Designing a nanobody against a DUF1801 protein

The target is a DUF1801 domain-containing protein from Rasiella rasia, and the sequence used here may be a single domain of it. The site is largely helical, extending from the N-terminus into a loop and the beginning of a strand.

Target sequence: MNPAEQYILEKPEPFRSMLLEVQVYIEQTLPDFDLLYKWRLPIYYSEDCPICYLNVTKGYLDVCFWARTAFNVHLDVLIAEKRKFVKSLRYYKPEDIDGKILIECLEEAYRTKTKGFTAG

Starting nanobody sequence: QVQLQESGGGLVQAGGSLRLSCAASGRTFSRYAMGWFRKAPGKEREFVAAISRDGGDTYYADSVKGRFAFSRDNAKNTVYLQMNSLKPEDTAVYYCVAAPLLLLILLDRDFGVYWGQGTQVTVSS

Folding the sequences together gives this model.
């Protein structure tokens, strides 16, 4: 089993179920993808470009996009904190997952993708 | 978004073999892990096998391990289930399924899971 999938299986509820739902959205939205495991986190790539990574921390699931300079949707709901290259959708419970917003962020991350990890 | 069509079912004697195929149309086939489930009368639908998107990992129910082999050909948008050493207990409608791999293995919700129409496999004594 892929280590990224093992990461998902090991999370306690409700985060395991939330991760599974997010996985459906990602894999149905991206035209192509590879699911890799780097820095101890699941990372989705498309065409060798990093798209997003999944991070469960205490109390929430972050869906973290590499938000390139041209990335320009939902900036009002995306959380950056002190991160310069990453903006996230943050989910505390399953009901927080807004599929439309998630899909639109995925499409934008795909459209603006580059092979690097910086803001490109 | 993806339509799945099974074929290759039929009647076979115990100890015989069948090869099921599942062809996909619609969205790109290579985005899905693929699975087989089966439903026998009076029983709940059960997991048979799953295969990862690139075909590199396969998973089998204990009842079919060593007898069934699952493969995929992404260039032809088709998966194959080779069923050997068939037993009467294998009699069921077999469904091809497309989803993320973990949903096939866990099957804890129907969201994001696409089902074929099924093909009958009957194994006589």
């Amino acid at each position: 089993m892929n280590p990224a999938e093992q990461y998902i299986l090991e999370k306690p509820e409700p985060f395991r179920s939330m991760l599974l739902e997010v996985q459906v959205y990602i894999e149905q939205t991206l035209p192509d993808f590879d699911l890799l495991y780097k820095w101890r986190l699941p990372i989705y790539y498309s065409e060798d470009c990093p798209i997003c990574y999944l991070n469960v921390t205490k109390g929430y699931l972050d869906v973290c996009f590499w938000a390139r300079t041209a990335f320009n949707v939902h900036l009002d709901v995306l959380i950056a904190e002190k991160r310069k290259f990453v903006k996230s959708l943050r989910y505390y419970k399953p009901e927080d997952i807004d599929g439309k917003i998630l899909i639109e962020c995925l499409e934008e991350a795909y459209r603006t993708k580059t092979k690097g990890f910086t803001a490109g | 978004q993806v339509q799945l069509q099974e074929s290759g079912g039929g009647l076979v004697q115990a100890g015989g073999s069948l090869r099921l195929s599942c062809a996909a149309s619609g969205r790109t086939f290579s985005r899905y892990a693929m699975g087989w489930f089966r439903k026998a009368p009076g029983k709940e639908r059960e997991f048979v096998a799953a295969i990862s998107r690139d075909g590199g990992d396969t998973y089998y129910a204990d009842s079919v391990k060593g007898r069934f082999a699952f493969s995929r050909d992404n260039a032809k948008n088709t998966v194959y289930l080779q069923m050997n050493s068939l037993k009467p207990e294998d009699t069921a409608v077999y469904y091809c399924v497309a989803a993320p791999l973990l949903l096939l293995i866990l099957l804890d919700r129907d969201f994001g899971v696409y089902w074929g129409q099924g093909t009958q496999v009957t194994v006589s004594s």

Residues are numbered sequentially along each chain, without an antibody numbering scheme. Every structure and effect described here comes from computation, and none is measured. Each trial modifies the current lead, initially the starting nanobody, and is compared with it. All substitutions are in the binder's three recognition loops, CDR1, CDR2 and CDR3.

Trial 1. What happens when CDR3 takes Pro100 to Phe, Arg109 to Pro and Phe111 to Tyr?

Result: The variant is a much poorer predicted binder. In the lead, Pro100 rests against target Gln23, Val24 and Glu27, Arg109 forms a salt bridge with target Glu21, and Phe111 touches target Glu21, Val24 and Tyr25. The variant cannot be placed reliably. Added bulk, a lost charge or the relocated proline could each disturb the loop.

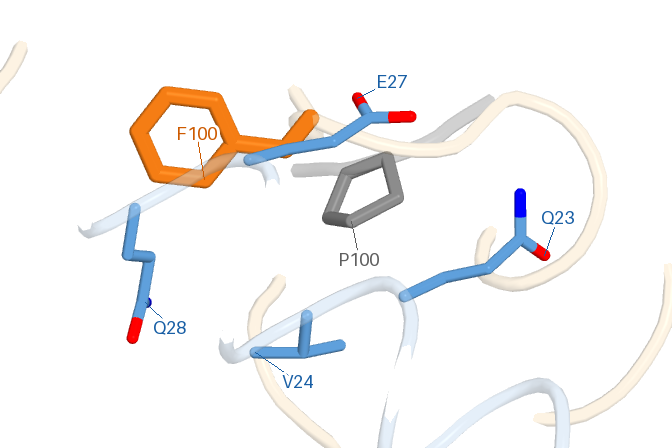
Pro100 to Phe beside target Gln23, Val24, Glu27 and Gln28, with the old side chain gray, the new one orange and target residues blue. Throughout, dashed lines are the polar contacts of just the one model drawn; the text counts only contacts that most of the models share.

Trial 2. How does the design respond to Leu102 to Ser, Arg109 to Tyr and Phe111 to Tyr, all in CDR3?

Result: The predicted effect is strongly negative. Leu102 normally lies among target Met1, Glu5, Ile8, Leu9 and Leu20, a mostly hydrophobic patch that small, polar serine would probably cover poorly. However, the Arg109 salt bridge is removed and Phe111 altered too, and no dependable pose emerges to tell the causes apart.

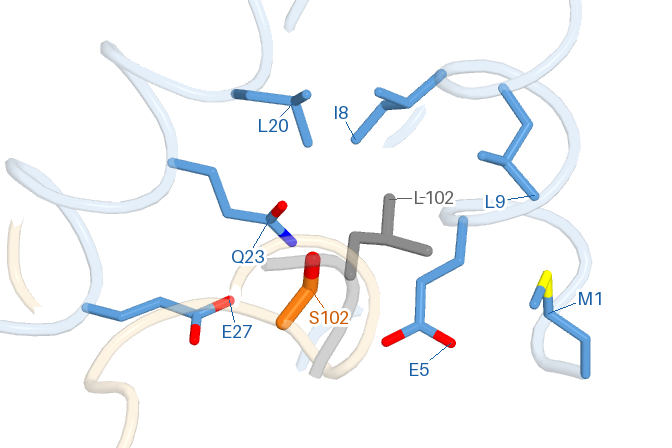
Leu102 to Ser near target Met1, Glu5, Ile8, Leu9 and Leu20, with the variant overlaid on the earlier pose.

Trial 3. What comes of Tyr32 to His in CDR1 with Asp108 to Arg in CDR3?

Result: This is a much better predicted binder, and it becomes the current lead with both substitutions. Tyr32 makes no consistent contact, whereas His32 sits against target Phe33. Neither residue at 108 holds a contact here, though arginine may suit the acidic surface nearby. Binder Asp57 gains a hydrogen bond to the backbone of target Met1, while binder Arg27 loses one to that of target Gln28. The two substitutions' shares of the gain are unknown.

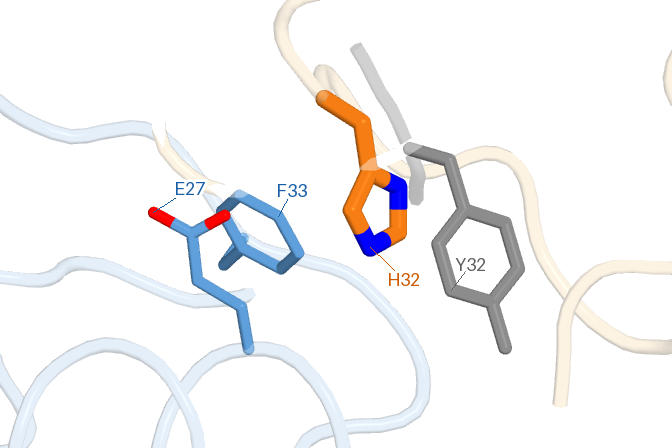
Tyr32 to His beside target Glu27 and Phe33.

Trial 4. What do Arg53 to Leu in CDR2, plus Leu101 to Phe and Leu103 to Lys in CDR3, do to the lead?

Result: Together they have a large negative predicted effect. In the lead, Arg53 forms salt bridges with target Glu5 and Glu27 and touches target Leu35. Leu101 meets target Glu5, and Leu103 grazes target Leu20 and Val24. The variant's placement is uncertain, but removing a charge near glutamates and adding one near hydrophobic residues are both plausible costs.

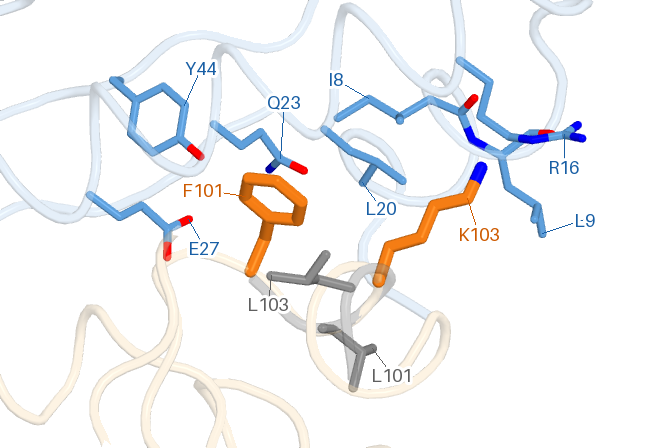
Leu103 to Lys and Leu101 to Phe near target Ile8, Leu9, Leu20 and Glu27, with the variant overlaid on the earlier pose.

Trial 5. What is the effect of Ile105 to Arg in CDR3?

Result: The design becomes a far poorer predicted binder. Ile105 only brushes target Met1, and arginine finds no lasting partner. The binder shifts, separating its Arg53 from target Leu35, and its Asp57 and Leu102 from target Met1. Isoleucine may therefore help shape the loop despite touching so little.

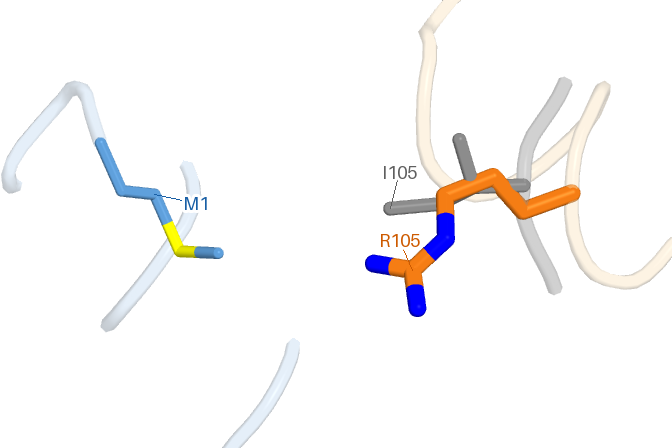
Ile105 to Arg beside target Met1.

Trial 6. How does Arg27 to Lys in CDR1 compare?

Result: The predicted effect is neutral, and the lead stays. Neither side chain engages the target consistently in this comparison, so exchanging one long, positive residue for another probably leaves little to gain or lose.

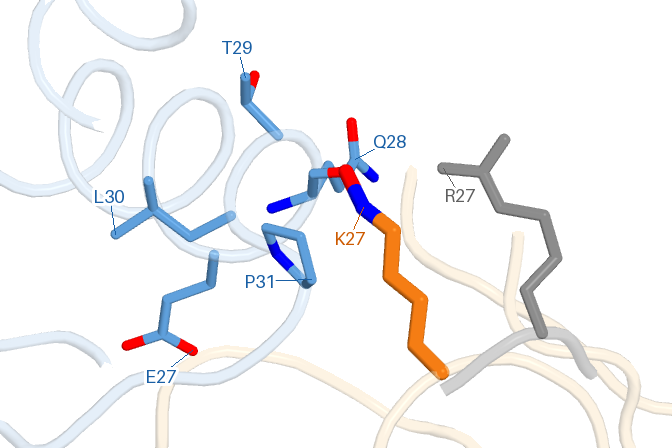
Arg27 to Lys near target Glu27 through Pro31, with the old binder overlaid on the new pose.

Trial 7. What follows from Leu102 to Phe in CDR3?

Result: The variant is a poorer predicted binder. Phenylalanine retains leucine's contacts with target Met1, Glu5, Leu9 and Leu20 but misses Ile8. Binder Val113 reaches target Val24, while binder Pro100 leaves target Glu27. The broad ring seems to fit this patch less well than a branched aliphatic side chain.

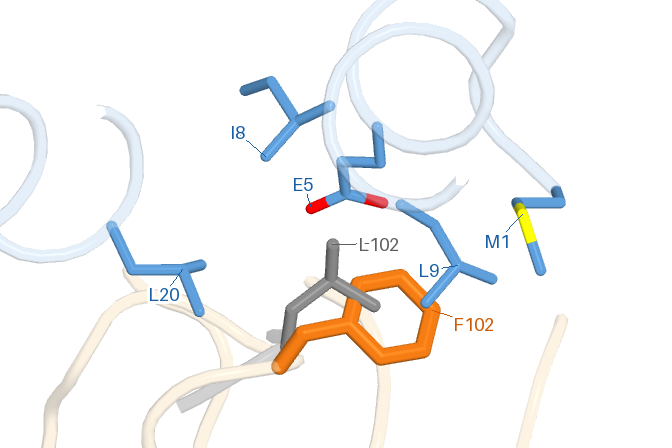
Leu102 to Phe among target Met1, Glu5, Ile8, Leu9 and Leu20.

Trial 8. What happens with Thr28 to His in CDR1, alongside Ala99 to Phe and Phe111 to Ile in CDR3?

Result: The predicted effect is heavily negative. Thr28 leans on target Pro31, which histidine only skims. Ala99 lightly touches target Glu27, while phenylalanine has no stable contact. Both residues at 111 reach target Val24. The binder adopts a different pose, perhaps because a large ring at the base of CDR3 reshapes the loop, though that substitution is not tested alone.

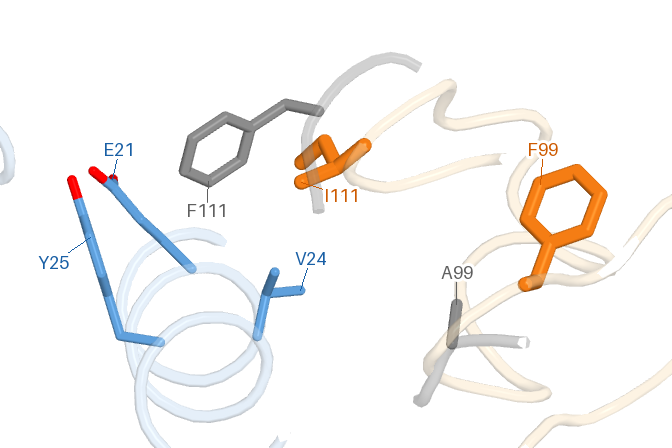
Phe111 to Ile and Ala99 to Phe, with target Glu21, Val24 and Tyr25.

Trial 9. What does Gly112 to Met in CDR3 do?

Result: It gives a comparable predicted binder and is not carried forward. Glycine's backbone hydrogen bond to target Gln28 gives way to a faint methionine contact with target Val24, and binder Pro100 loses touch with target Glu27. The contacts do not explain why these losses cost so little.

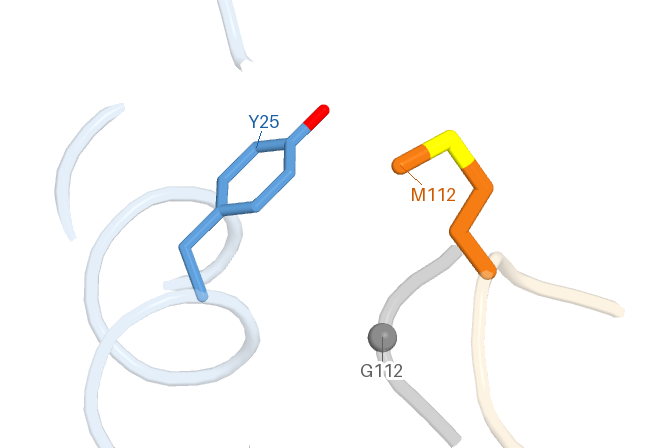
Gly112 to Met near target Tyr25, with the old binder overlaid on the new pose.

Trial 10. How does the design fare with Arg31 to Ser in CDR1?

Result: The predicted effect is positive, making this the current lead. Arginine's salt bridge with target Asp34 is replaced by serine lying against target Phe33 and hydrogen bonding to its backbone. In this setting, a short polar contact may be worth more than a flexible ion pair.

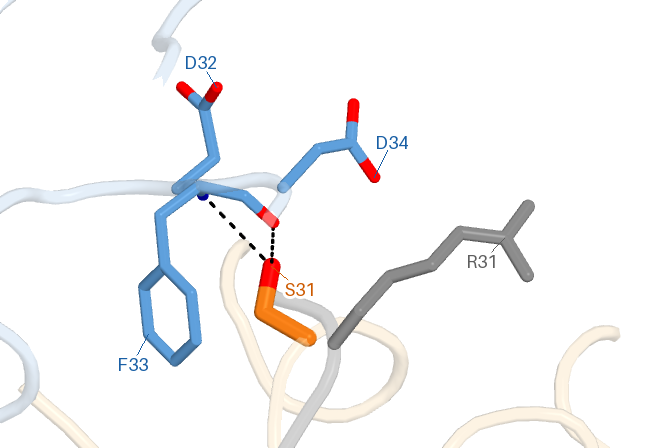
Arg31 to Ser beside target Asp32, Phe33 and Asp34.

Trial 11. What results from Arg27 to Pro in CDR1, with Leu102 to Pro and Leu106 to Val in CDR3?

Result: This combination is a much poorer predicted binder. In the lead, Arg27 touches target Pro31, Leu102 covers the hydrophobic patch, and Leu106 meets target Leu9. No trustworthy arrangement is found for the variant. Proline restricts the backbone and lacks its amide hydrogen, so either loop could be distorted, and valine has less reach than leucine.

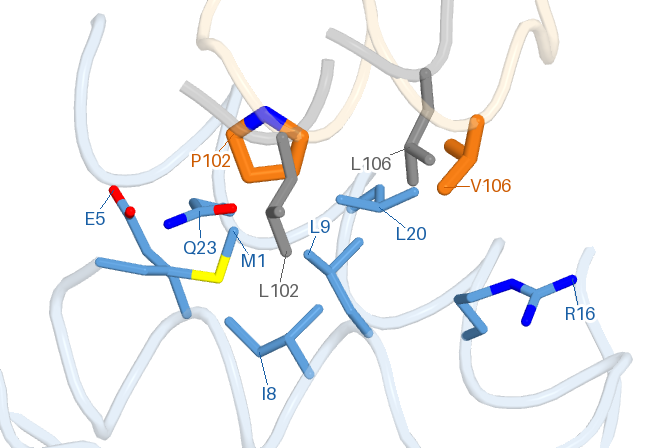
Leu102 to Pro and Leu106 to Val near target Glu5, Ile8, Leu9, Arg16 and Leu20.

Trial 12. What is the outcome of His32 to Asn in CDR1?

Result: The predicted effect is sharply negative. In this lead, His32 both contacts target Phe33 and hydrogen bonds to the backbone of target Glu27. Asparagine does neither. Binder Ser31 also loses its hydrogen bond, and binder Leu101 leaves target Glu5. New contacts from binder Phe111 to target Val24 and Tyr25, and binder Tyr114 to target Gln28, apparently do not compensate.

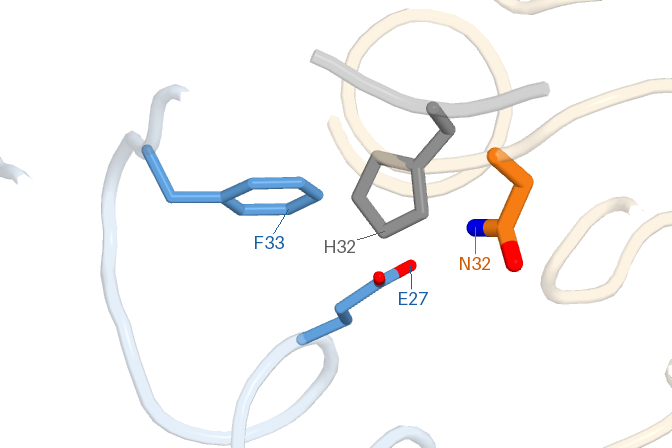
His32 to Asn beside target Glu27 and Phe33.

Trial 13. And what about His32 to Leu?

Result: The variant is a far poorer predicted binder. Leucine keeps the contact with target Phe33, but its side chain cannot hydrogen bond to target Glu27. Taken with tyrosine and asparagine, this suggests that the position favors histidine's combination of a compact ring and polar atoms.

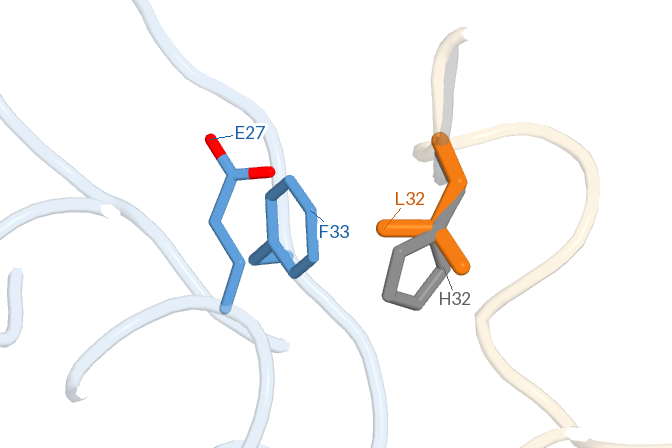
His32 to Leu beside target Glu27 and Phe33.

Trial 14. What happens with Thr28 to Phe in CDR1, Arg53 to Asn in CDR2 and Arg108 to Val in CDR3?

Result: The predicted effect is negative. Thr28 contacts target Asp32, whereas phenylalanine just grazes target Pro31. Asparagine gives up Arg53's light contacts with target Phe33, Asp34 and Leu35. In this lead, Arg108 forms a salt bridge with target Glu13 and a hydrogen bond with target Ser17, and valine makes neither. These losses probably outweigh binder Phe111's new contact with target Val24.

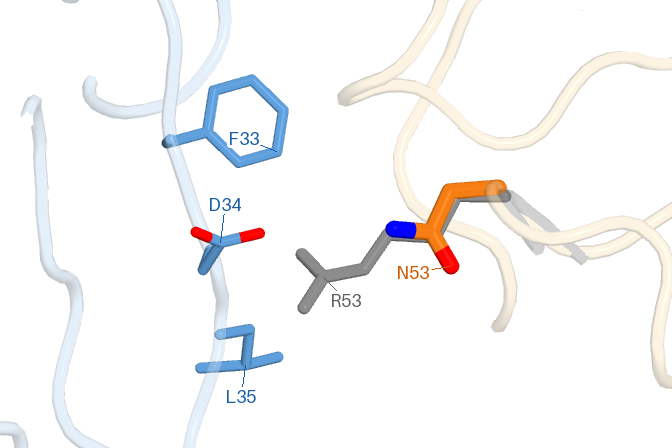
Arg53 to Asn near target Phe33, Asp34 and Leu35.

Trial 15. How do Ser31 to Thr in CDR1 and Arg108 to Leu in CDR3 affect the design?

Result: The pair yields a much poorer predicted binder. Threonine touches target Asp32 and Phe33 but lacks serine's hydrogen bond to the backbone. Leucine trades arginine's bonds to target Glu13 and Ser17 for a glancing contact with target Leu20. Both positions lose polar interactions, and either could account for the decline.

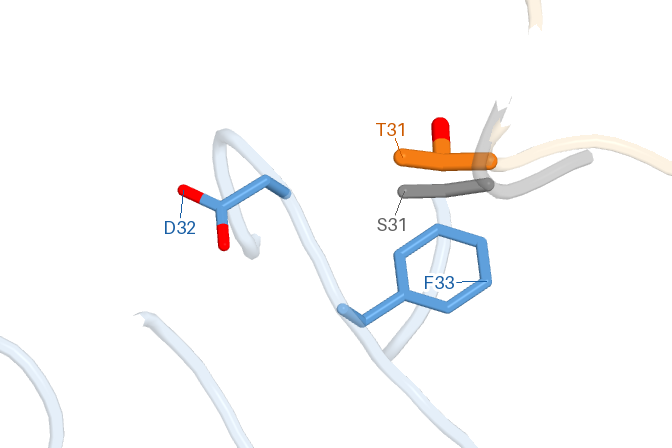
Ser31 to Thr beside target Asp32 and Phe33.

Trial 16. What comes of Ser31 to Arg in CDR1, with Leu102 to Val and Leu107 to Gly in CDR3?

Result: This is a better predicted binder, and all three substitutions enter the lead. Arg31 keeps the contact with target Phe33 and exchanges serine's hydrogen bond for a salt bridge with target Asp34. Val102 releases target Met1 but retains Glu5, Ile8, Leu9 and Leu20. Neither residue at 107 has a persistent contact. Binder Arg27 and Tyr59 gain hydrogen bonds to the backbones of target Pro31 and Met1, respectively, and binder Phe111 reaches target Leu20. Since serine outperforms arginine in trial 10, the gain may come from a resettled CDR3, but no variant isolates the cause.

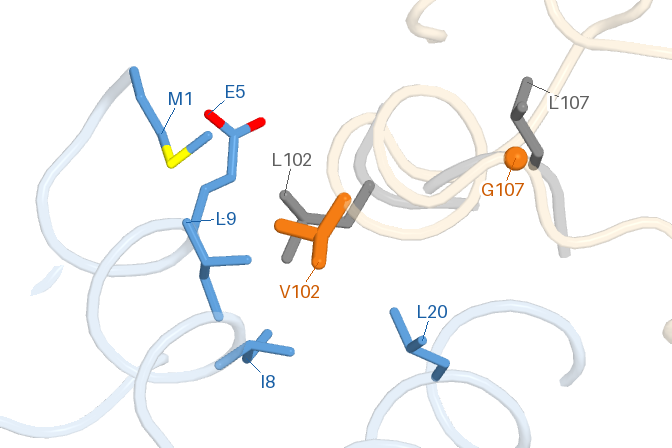
Leu102 to Val and Leu107 to Gly, with target Met1, Glu5, Ile8, Leu9 and Leu20.

The design from trial 16 is the best overall, a much better predicted binder than the start, with a confidently modelled interface. It carries Tyr32 to His, Leu102 to Val, Leu107 to Gly and Asp108 to Arg, with position 31 back at its original arginine.

Final nanobody sequence: QVQLQESGGGLVQAGGSLRLSCAASGRTFSRHAMGWFRKAPGKEREFVAAISRDGGDTYYADSVKGRFAFSRDNAKNTVYLQMNSLKPEDTAVYYCVAAPLVLLILGRRDFGVYWGQGTQVTVSS

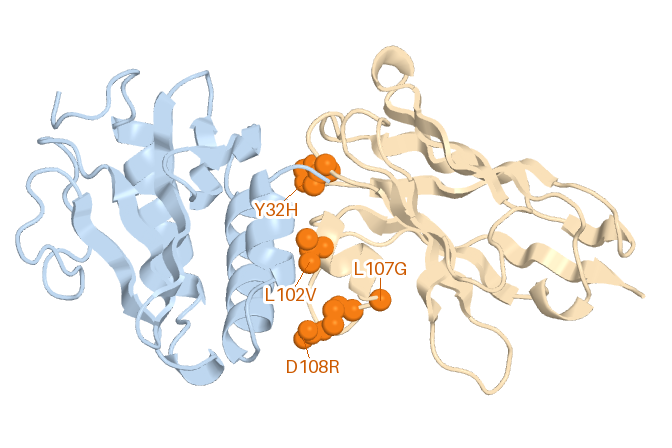
The final complex, with the target pale blue, the binder pale orange and side chains that differ from the start as orange spheres.

The predictions favor a largely hydrophobic CDR3 along the target's helices. Binder position 102 suits leucine or valine against target Ile8, Leu9 and Leu20, flanked by binder Pro100, Leu101 and Leu106. Binder Phe111, Val113 and Tyr114 extend the contact across target Leu20, Glu21, Val24 and Gln28, though their individual importance is untested.

Around that core, the predictions favor polar partners. The clearest is binder His32 beside target Phe33. Binder position 31 accommodates serine bonding to the target backbone or arginine pairing with target Asp34, depending on context. Binder Arg108 reaches target Ser17 and sometimes Glu13, while binder Asp57 and Tyr59 hold the backbone of target Met1.

Single substitutions argue against asparagine or leucine at binder position 32, phenylalanine at 102 and arginine at 105. Combined substitutions suggest, less firmly, avoiding new prolines in the loops, serine at 102, added bulk at 99 or 100, and removal of the arginines at 53, 108 and 109.